# Tuning an antibody Fv against a biotin carboxyl carrier protein

The starting design is an antibody Fv set against the biotin carboxyl carrier protein of acetyl-CoA carboxylase from an Erysipelotrichia bacterium. All structures and binding outcomes here are predictions, with no experimental measurements behind them.

Target: MKIYKIKVNGKYYEVEVSAVDEVVAEIKAETKKVENVVSQGDNVILAPIAGKVLEVKVNVGDMVKKGQTVAIIEAMKLENEIQSAFAGQVSAINIKKGDDVKNKDELIVLK

Starting design: VH: EVQLQQSGAELVRPGALVKLSCKASGFSITRYGFHWVKQRPEQGLEWIGWIVPDTGRTIYDPRFRGKASITADTSSNTAYLQLSSLTSEDAAVYYCATGRLARARTMEYWGQGTTLTVSA VL: DIQMTQSPSSLFASLGGKVTITCKASQDVQIFFAWFQHKPGKGPRLLIHYTDTLAPGIPSRFSGSGSGRDYSFSISNLEPEDIATYYCLQFYSGSTFGGGTKLEIK

The predicted pose of the binder on its target:
Amino acid sequence: MKIYKIKVNGKYYEVEVSAVDEVVAEIKAETKKVENVVSQGDNVILAPIAGKVLEVKVNVGDMVKKGQTVAIIEAMKLENEIQSAFAGQVSAINIKKGDDVKNKDELIVLK
Amino acid sequence: EVQLQQSGAELVRPGALVKLSCKASGFSITRYGFHWVKQRPEQGLEWIGWIVPDTGRTIYDPRFRGKASITADTSSNTAYLQLSSLTSEDAAVYYCATGRLARARTMEYWGQGTTLTVSA
Amino acid sequence: DIQMTQSPSSLFASLGGKVTITCKASQDVQIFFAWFQHKPGKGPRLLIHYTDTLAPGIPSRFSGSGSGRDYSFSISNLEPEDIATYYCLQFYSGSTFGGGTKLEIK
């Protein structure tokens, strides 16, 4: 068994091959500039309520699942778990522990 | 209170480079996002791009890539717009705008504007 | 890139009256929509953000609404200070201003 490094559309992939067939493959050179081409708006996790940020549970680059708690906000003396409505990779975090946030504040951005 | 003070008017020659400044007072720019906006009399407002000073992350409108460079200096509490290879089309009023990171995209606070004139 | 079509490009209105300005986005921009007032010699002023939420200090005679691609902005009980150019902004993907609406009051 060998791991092959294959270039497809200017991007390298590692492929484990269980059998080798010789195929003349056309390289589809498509530059993946997601930031420039797939600029369709990010999934934004909004504050559902005003409060104080007690904890931020994710870092930029983390993969987040739908329903995952990403932050904790204290509102009306209760801790509120902020769950992501989306799956995706964290691209920006706009809050820190101790911040005051308002309803509809943009807390965490996923791509 | 949040206040933005922009640098004074500039008169520059075609092909030159200019750096405009936007000094913040009443807050630290580390928890804010900063935008630059161009206004020509007949063209309305055009968004150039923005920076997160804390990380240095920038996003530009495609029309300004290669023309504009946005930077920030947290120690002087100042954001900057650099414009290169100036032409008559770059003559405009340039505004900075800011807001808290969690709401920065709405551009809540604005500077007074800086007039840039480009003349031979 | 999201294009913004703002209508009308200019308006005349009477003191105490009401005006409505519309913007159409080239795609769904959800709640990420704002309206600004711009007077000569001053920086723009945020009036409405998140489609229908008044910015701090903005009187309730200003209002916004919309969803999807279609957004509206209204000023009631027009006052002389409302003479300005008004701009919509989408901020769903990058940011794009509309072409502006110049308001004059008789």

Numbering runs sequentially along each chain, without an antibody numbering scheme.

The heavy chain meets a charge-rich stretch of the target. Heavy R31 pairs with target D99, while in CDR-H3, heavy R100 and R103 form salt bridges to target D105 and heavy R105 forms one to target E106. Between them, heavy L101 rests on target N94 and heavy A102 makes a backbone hydrogen bond with E106.

Light Y50, D52 and T53 gather around target K104, with Y50 also hydrogen bonding to E106. Light F32 covers target V44, and light Y92 lies against target Q40 and G41. This design is the current lead as the steps begin.

## Step 1: light F32→L / D52→G

This pair is predicted to bind much more weakly. In the lead, light F32 covers target V44 and light D52 forms a salt bridge with target K104. Leucine offers less flat surface and glycine has no charge, so either could be responsible. The variant cannot be placed reliably on the target.

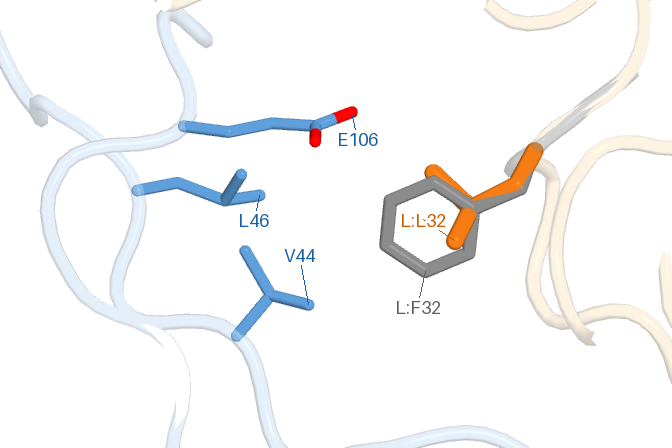
Light F32→L overlaid on the lead's pose near target V44, L46 and E106, with the old side chain gray, the new one orange and target residues blue. In every panel, a dashed line is a polar contact in that particular model; the description keeps to bonds found in a majority of the models.

## Step 2: heavy L101→W / light Y50→F

The predicted effect is strongly negative. Tryptophan puts a large ring where heavy L101 met target N94. Phenylalanine retains the light Y50 ring that lay against target K104, but lacks the hydroxyl that bonded to target E106. No dependable pose emerges, and the two effects cannot be separated.

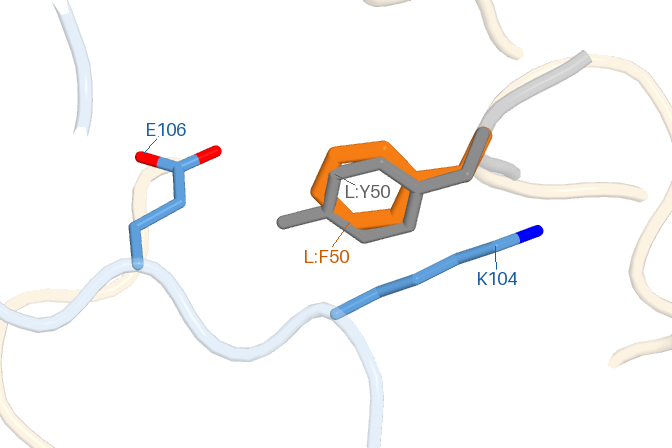
Light Y50→F overlaid on the lead's pose, beside target K104 and E106.

## Step 3: heavy R105→T

The result is a far poorer predicted binder. Heavy R105 forms a salt bridge with target E106, which short, neutral threonine cannot reproduce. That loss may matter in this pose, though a change in CDR-H3 shape is also possible, since the variant's placement is uncertain.

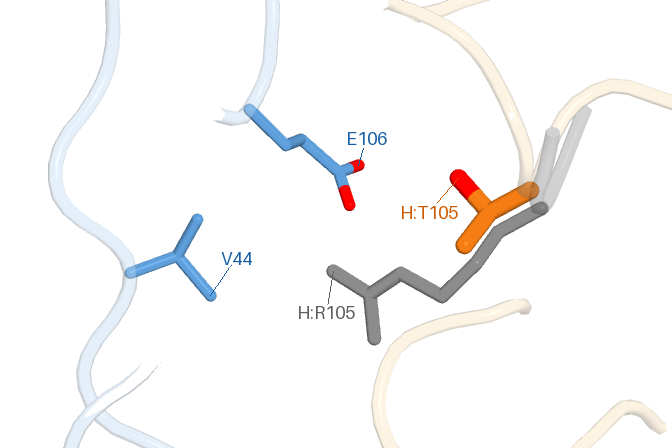
Heavy R105→T superimposed on the lead's pose, with target V44 and E106.

## Step 4: light Y50→D

This mutation is predicted to destabilize the complex severely. Aspartate might suit target K104, but it gives up the ring lying against that lysine and the hydroxyl reaching target E106. It also brings negative charge toward E106. Those costs plausibly explain why no convincing pose remains.

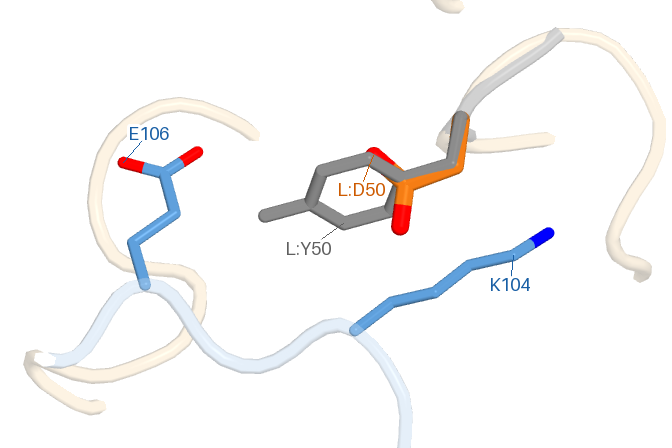
Light Y50→D superimposed on the lead's pose, next to target K104 and E106.

## Step 5: heavy R57→S / L101→Y

Predicted binding is much weaker. Heavy R57 only grazes target A92, whereas heavy L101 sits against target N94. As in step 2, an aromatic at heavy 101 accompanies an unreliable pose, but again a second mutation shares the possible blame.

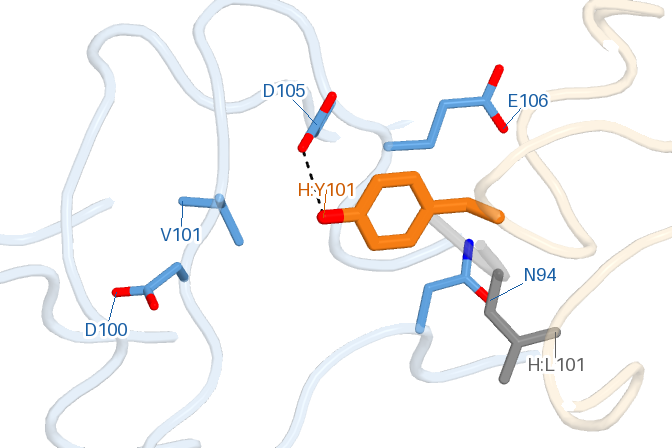
Heavy L101→Y with target N94, D100, V101, D105 and E106.

## Step 6: heavy G33→A / V52→T

This variant is a poorer predicted binder. Neither original residue touches the target consistently, so contacts do not explain the decline or the uncertain pose. The added methyl or hydroxyl might disturb the heavy-chain loops from within.

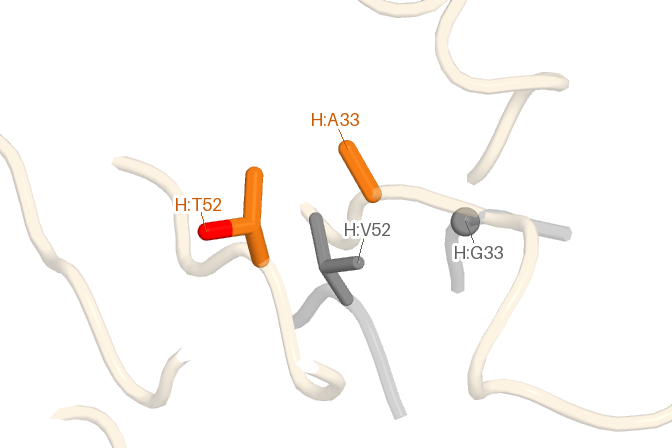
Heavy G33→A and V52→T, with no target residue near enough to draw.

## Step 7: heavy A102→G / light S93→Q

Predicted binding is essentially unchanged. Glycine keeps the backbone hydrogen bond to target E106 but loses alanine's contact with target D105. Light Q93 settles against target Q40, which serine only brushed.

Nearby, heavy R100 switches its salt bridge from target D105 to D99, and heavy R103 loses a hydrogen bond to the target N103 backbone. Gains and losses may cancel. The starting design remains the current lead.

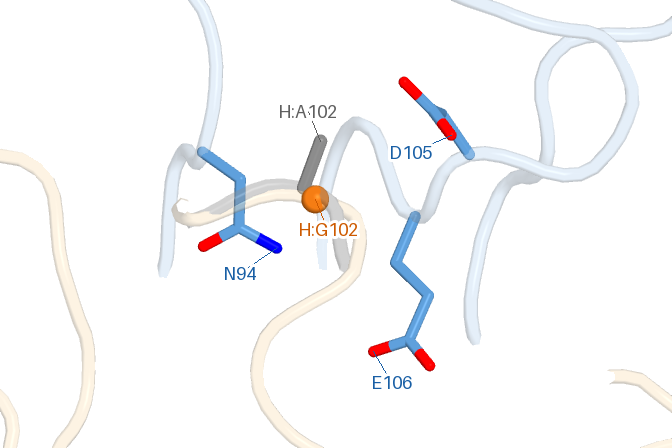
Heavy A102→G beside target N94, D105 and E106.

## Step 8: heavy L101→P

The mutation is predicted to weaken binding greatly. Proline removes the leucine side chain that met target N94, eliminates a backbone NH and restricts the loop beside heavy A102's bond to target E106. With no trustworthy pose, lost packing and loop distortion are both plausible causes.

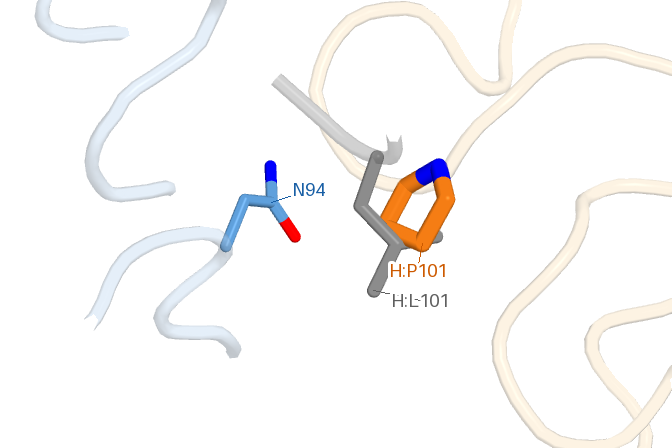
Heavy L101→P and target N94.

## Step 9: heavy R103→T

Here the predicted effect is large and negative. Heavy R103 lies along target K102, hydrogen bonds to the target N103 backbone and pairs with target D105. Threonine has neither the reach nor the charge for that role, which probably explains why the variant finds no secure position.

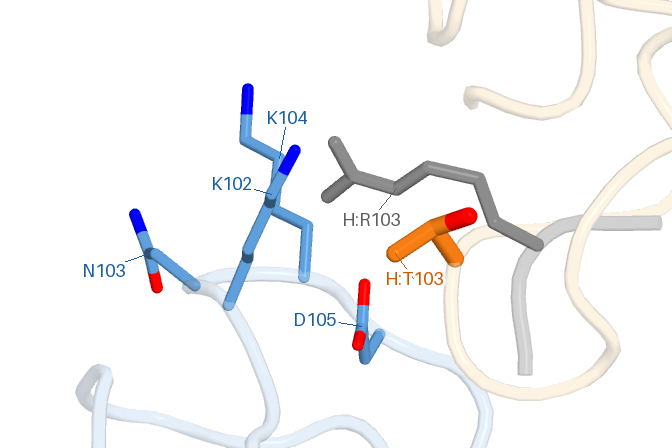
Heavy R103→T overlaid on the lead's pose, with target K102, N103, K104 and D105.

## Step 10: heavy I59→T / light F91→W

The pair is predicted to bind more tightly. Light F91 hardly reached target E106, but tryptophan, with its indole NH donor, hydrogen bonds to it. Heavy 59 has no consistent target contact before or after. That makes tryptophan the likelier contributor, although it is not tested alone.

The pose also shifts: light Q27 meets target S39, while the salt bridges from heavy R100 to target D105 and heavy R105 to target E106 disappear. Evidently this arrangement can do without them. Both mutations are carried into the new current lead.

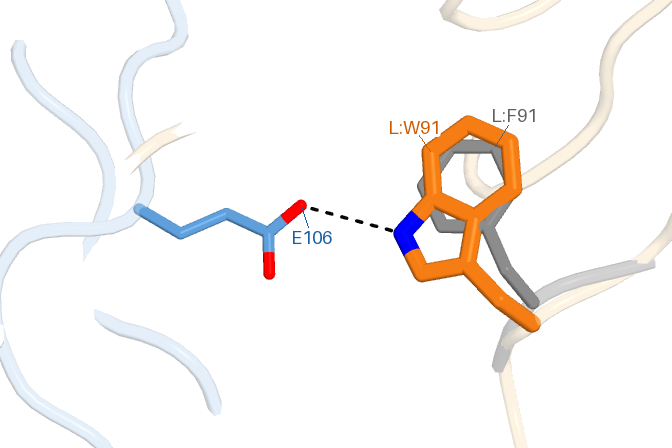
Light F91→W beside target E106, with the old binder overlaid on the new pose.

## Step 11: heavy R103→W

This is a much poorer predicted binder than the current lead. Heavy R103 still forms its salt bridge with target D105 after the shift. Tryptophan is large but neutral, and the model cannot place the variant with confidence, suggesting that bulk is no substitute for the charge.

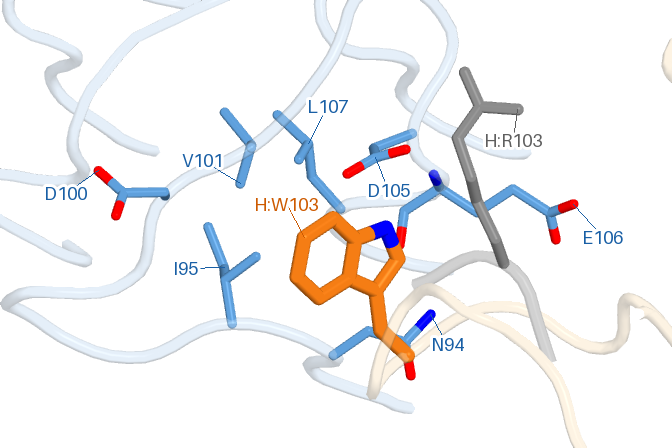
Heavy R103→W overlaid on the lead's pose among target N94, I95, D100, V101, D105, E106 and L107.

## Step 12: heavy A102→V

Valine is predicted to stabilize the complex. It preserves alanine's contact with target D105 and the backbone bond to target E106, and now reaches target N94 as well. Heavy R100 also gains a hydrogen bond to the target D100 backbone.

The branched side chain probably fills space that alanine left open, a reminder that polar residues also offer surface for packing. This variant becomes the current lead.

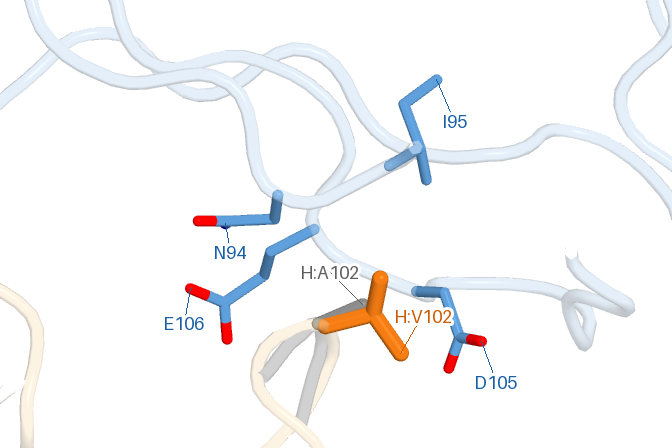
Heavy A102→V with target N94, I95, D105 and E106.

## Step 13: heavy R31→M / R105→P

Together these are predicted to bind far more weakly. Heavy R31 pairs with target D99, bonds to the target N94 backbone and lies along target K96 despite their shared charge. Methionine removes that repulsion but cannot replace the polar interactions. Heavy R105 now only skims target E106, yet proline could reshape CDR-H3. Either mutation might account for the unresolved pose.

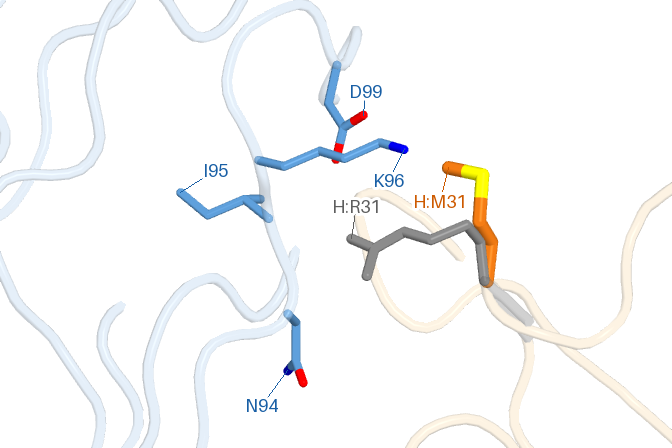
Heavy R31→M superimposed on the lead's pose, near target N94, I95, K96 and D99.

## Step 14: heavy R103→Y

The complex is predicted to be greatly destabilized. Tyrosine could lie against target K102 without arginine's charge repulsion, but it cannot form the salt bridge to target D105. No reliable pose results, suggesting that the bridge is worth more than the repulsion costs.

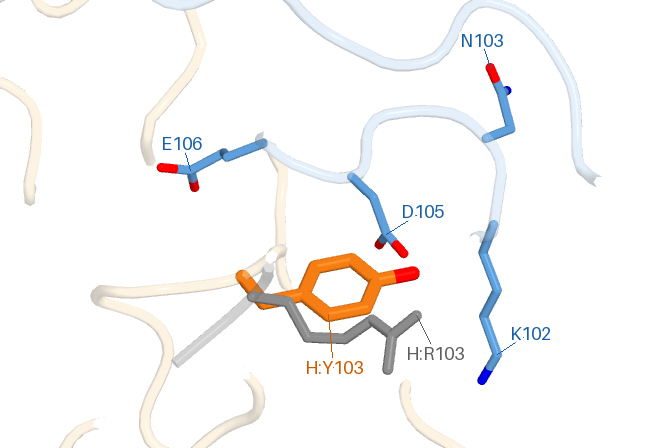
Heavy R103→Y superimposed on the lead's pose, with target K102, N103, D105 and E106.

## Step 15: heavy R103→L / light Y92→L

The predicted effect is sharply negative. Leucines replace the arginine that pairs with target D105 and the tyrosine resting on target G41, and the pose becomes uncertain. Given the single mutations at heavy 103, that change could suffice, so little is learned about light L92.

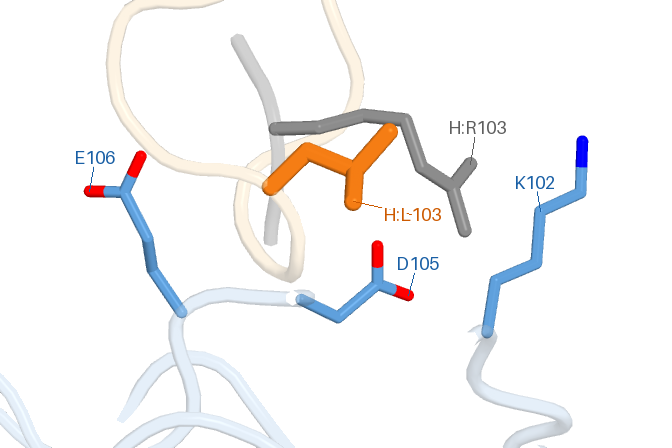
Heavy R103→L overlaid on the lead's pose, beside target K102, D105 and E106.

## Step 16: light Y92→R

This mutation gives a better predicted binder. Tyrosine simply rested against target G41. Arginine keeps that contact and adds hydrogen bonds to the backbone of target G41 and D42. A long, flexible donor seems well suited to the exposed carbonyls of this loop. Light R92 joins the current lead.

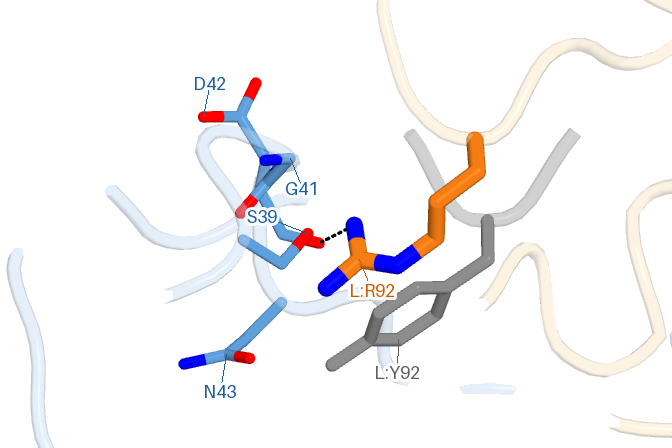
Light Y92→R with target S39, G41, D42 and N43.

## Step 17: light Y50→W / R92→H

The variant is predicted to bind much more weakly. Light W50 still lies against target K104 but loses tyrosine's packing and hydrogen bond with target E106. Light F32 loses its contact with E106 too. Light H92 retains contact with target G41 and makes a backbone-to-backbone bond with target D42, but the hydrogen bond to G41 is gone. Both sites lose interactions, so neither can be singled out.

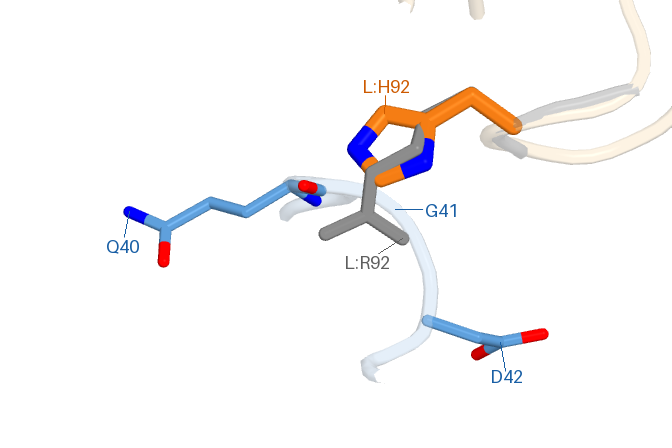
Light R92→H near target Q40, G41 and D42, with the old binder overlaid on the new pose.

## The final design

The best design is the one from step 16, carrying heavy I59→T / A102→V and light F91→W / Y92→R. It is a far better predicted binder than the start, with a confidently modelled interface.

Final design: VH: EVQLQQSGAELVRPGALVKLSCKASGFSITRYGFHWVKQRPEQGLEWIGWIVPDTGRTTYDPRFRGKASITADTSSNTAYLQLSSLTSEDAAVYYCATGRLVRARTMEYWGQGTTLTVSA VL: DIQMTQSPSSLFASLGGKVTITCKASQDVQIFFAWFQHKPGKGPRLLIHYTDTLAPGIPSRFSGSGSGRDYSFSISNLEPEDIATYYCLQWRSGSTFGGGTKLEIK

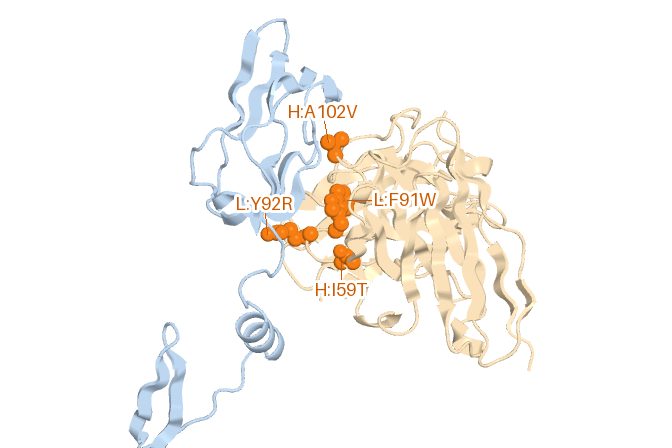
The whole final complex, with the target pale blue, the binder pale orange and side chains that differ from the start as orange spheres.

## What this target wants

The predictions favor a binder built around target D105 and E106. Arginine at heavy 103 supplies the salt bridge to D105, and every neutral replacement tried fares badly. E106 is best served by hydrogen bond donors: light Y50, light W91 and the backbone of heavy 102. Every variant lacking light Y50 is predicted to be much weaker, although only aspartate is tested alone.

For packing, the models favor leucine at heavy 101 and valine at heavy 102 against target N94, with light I31 and F32 covering the hydrophobic patch at target V44 and L46. Arginine at light 92 suits the backbone of target G41 and D42. Heavy R31 against target D99 and light D52 against target K104 look worth keeping, though each is changed only alongside another mutation.

The predictions argue against proline at heavy 101 and, less conclusively, aromatics there. They also discourage giving up an arginine's salt bridge merely because a target lysine is nearby. Even residues with little or no target contact deserve care, since changing heavy G33 and V52 together lowers predicted binding.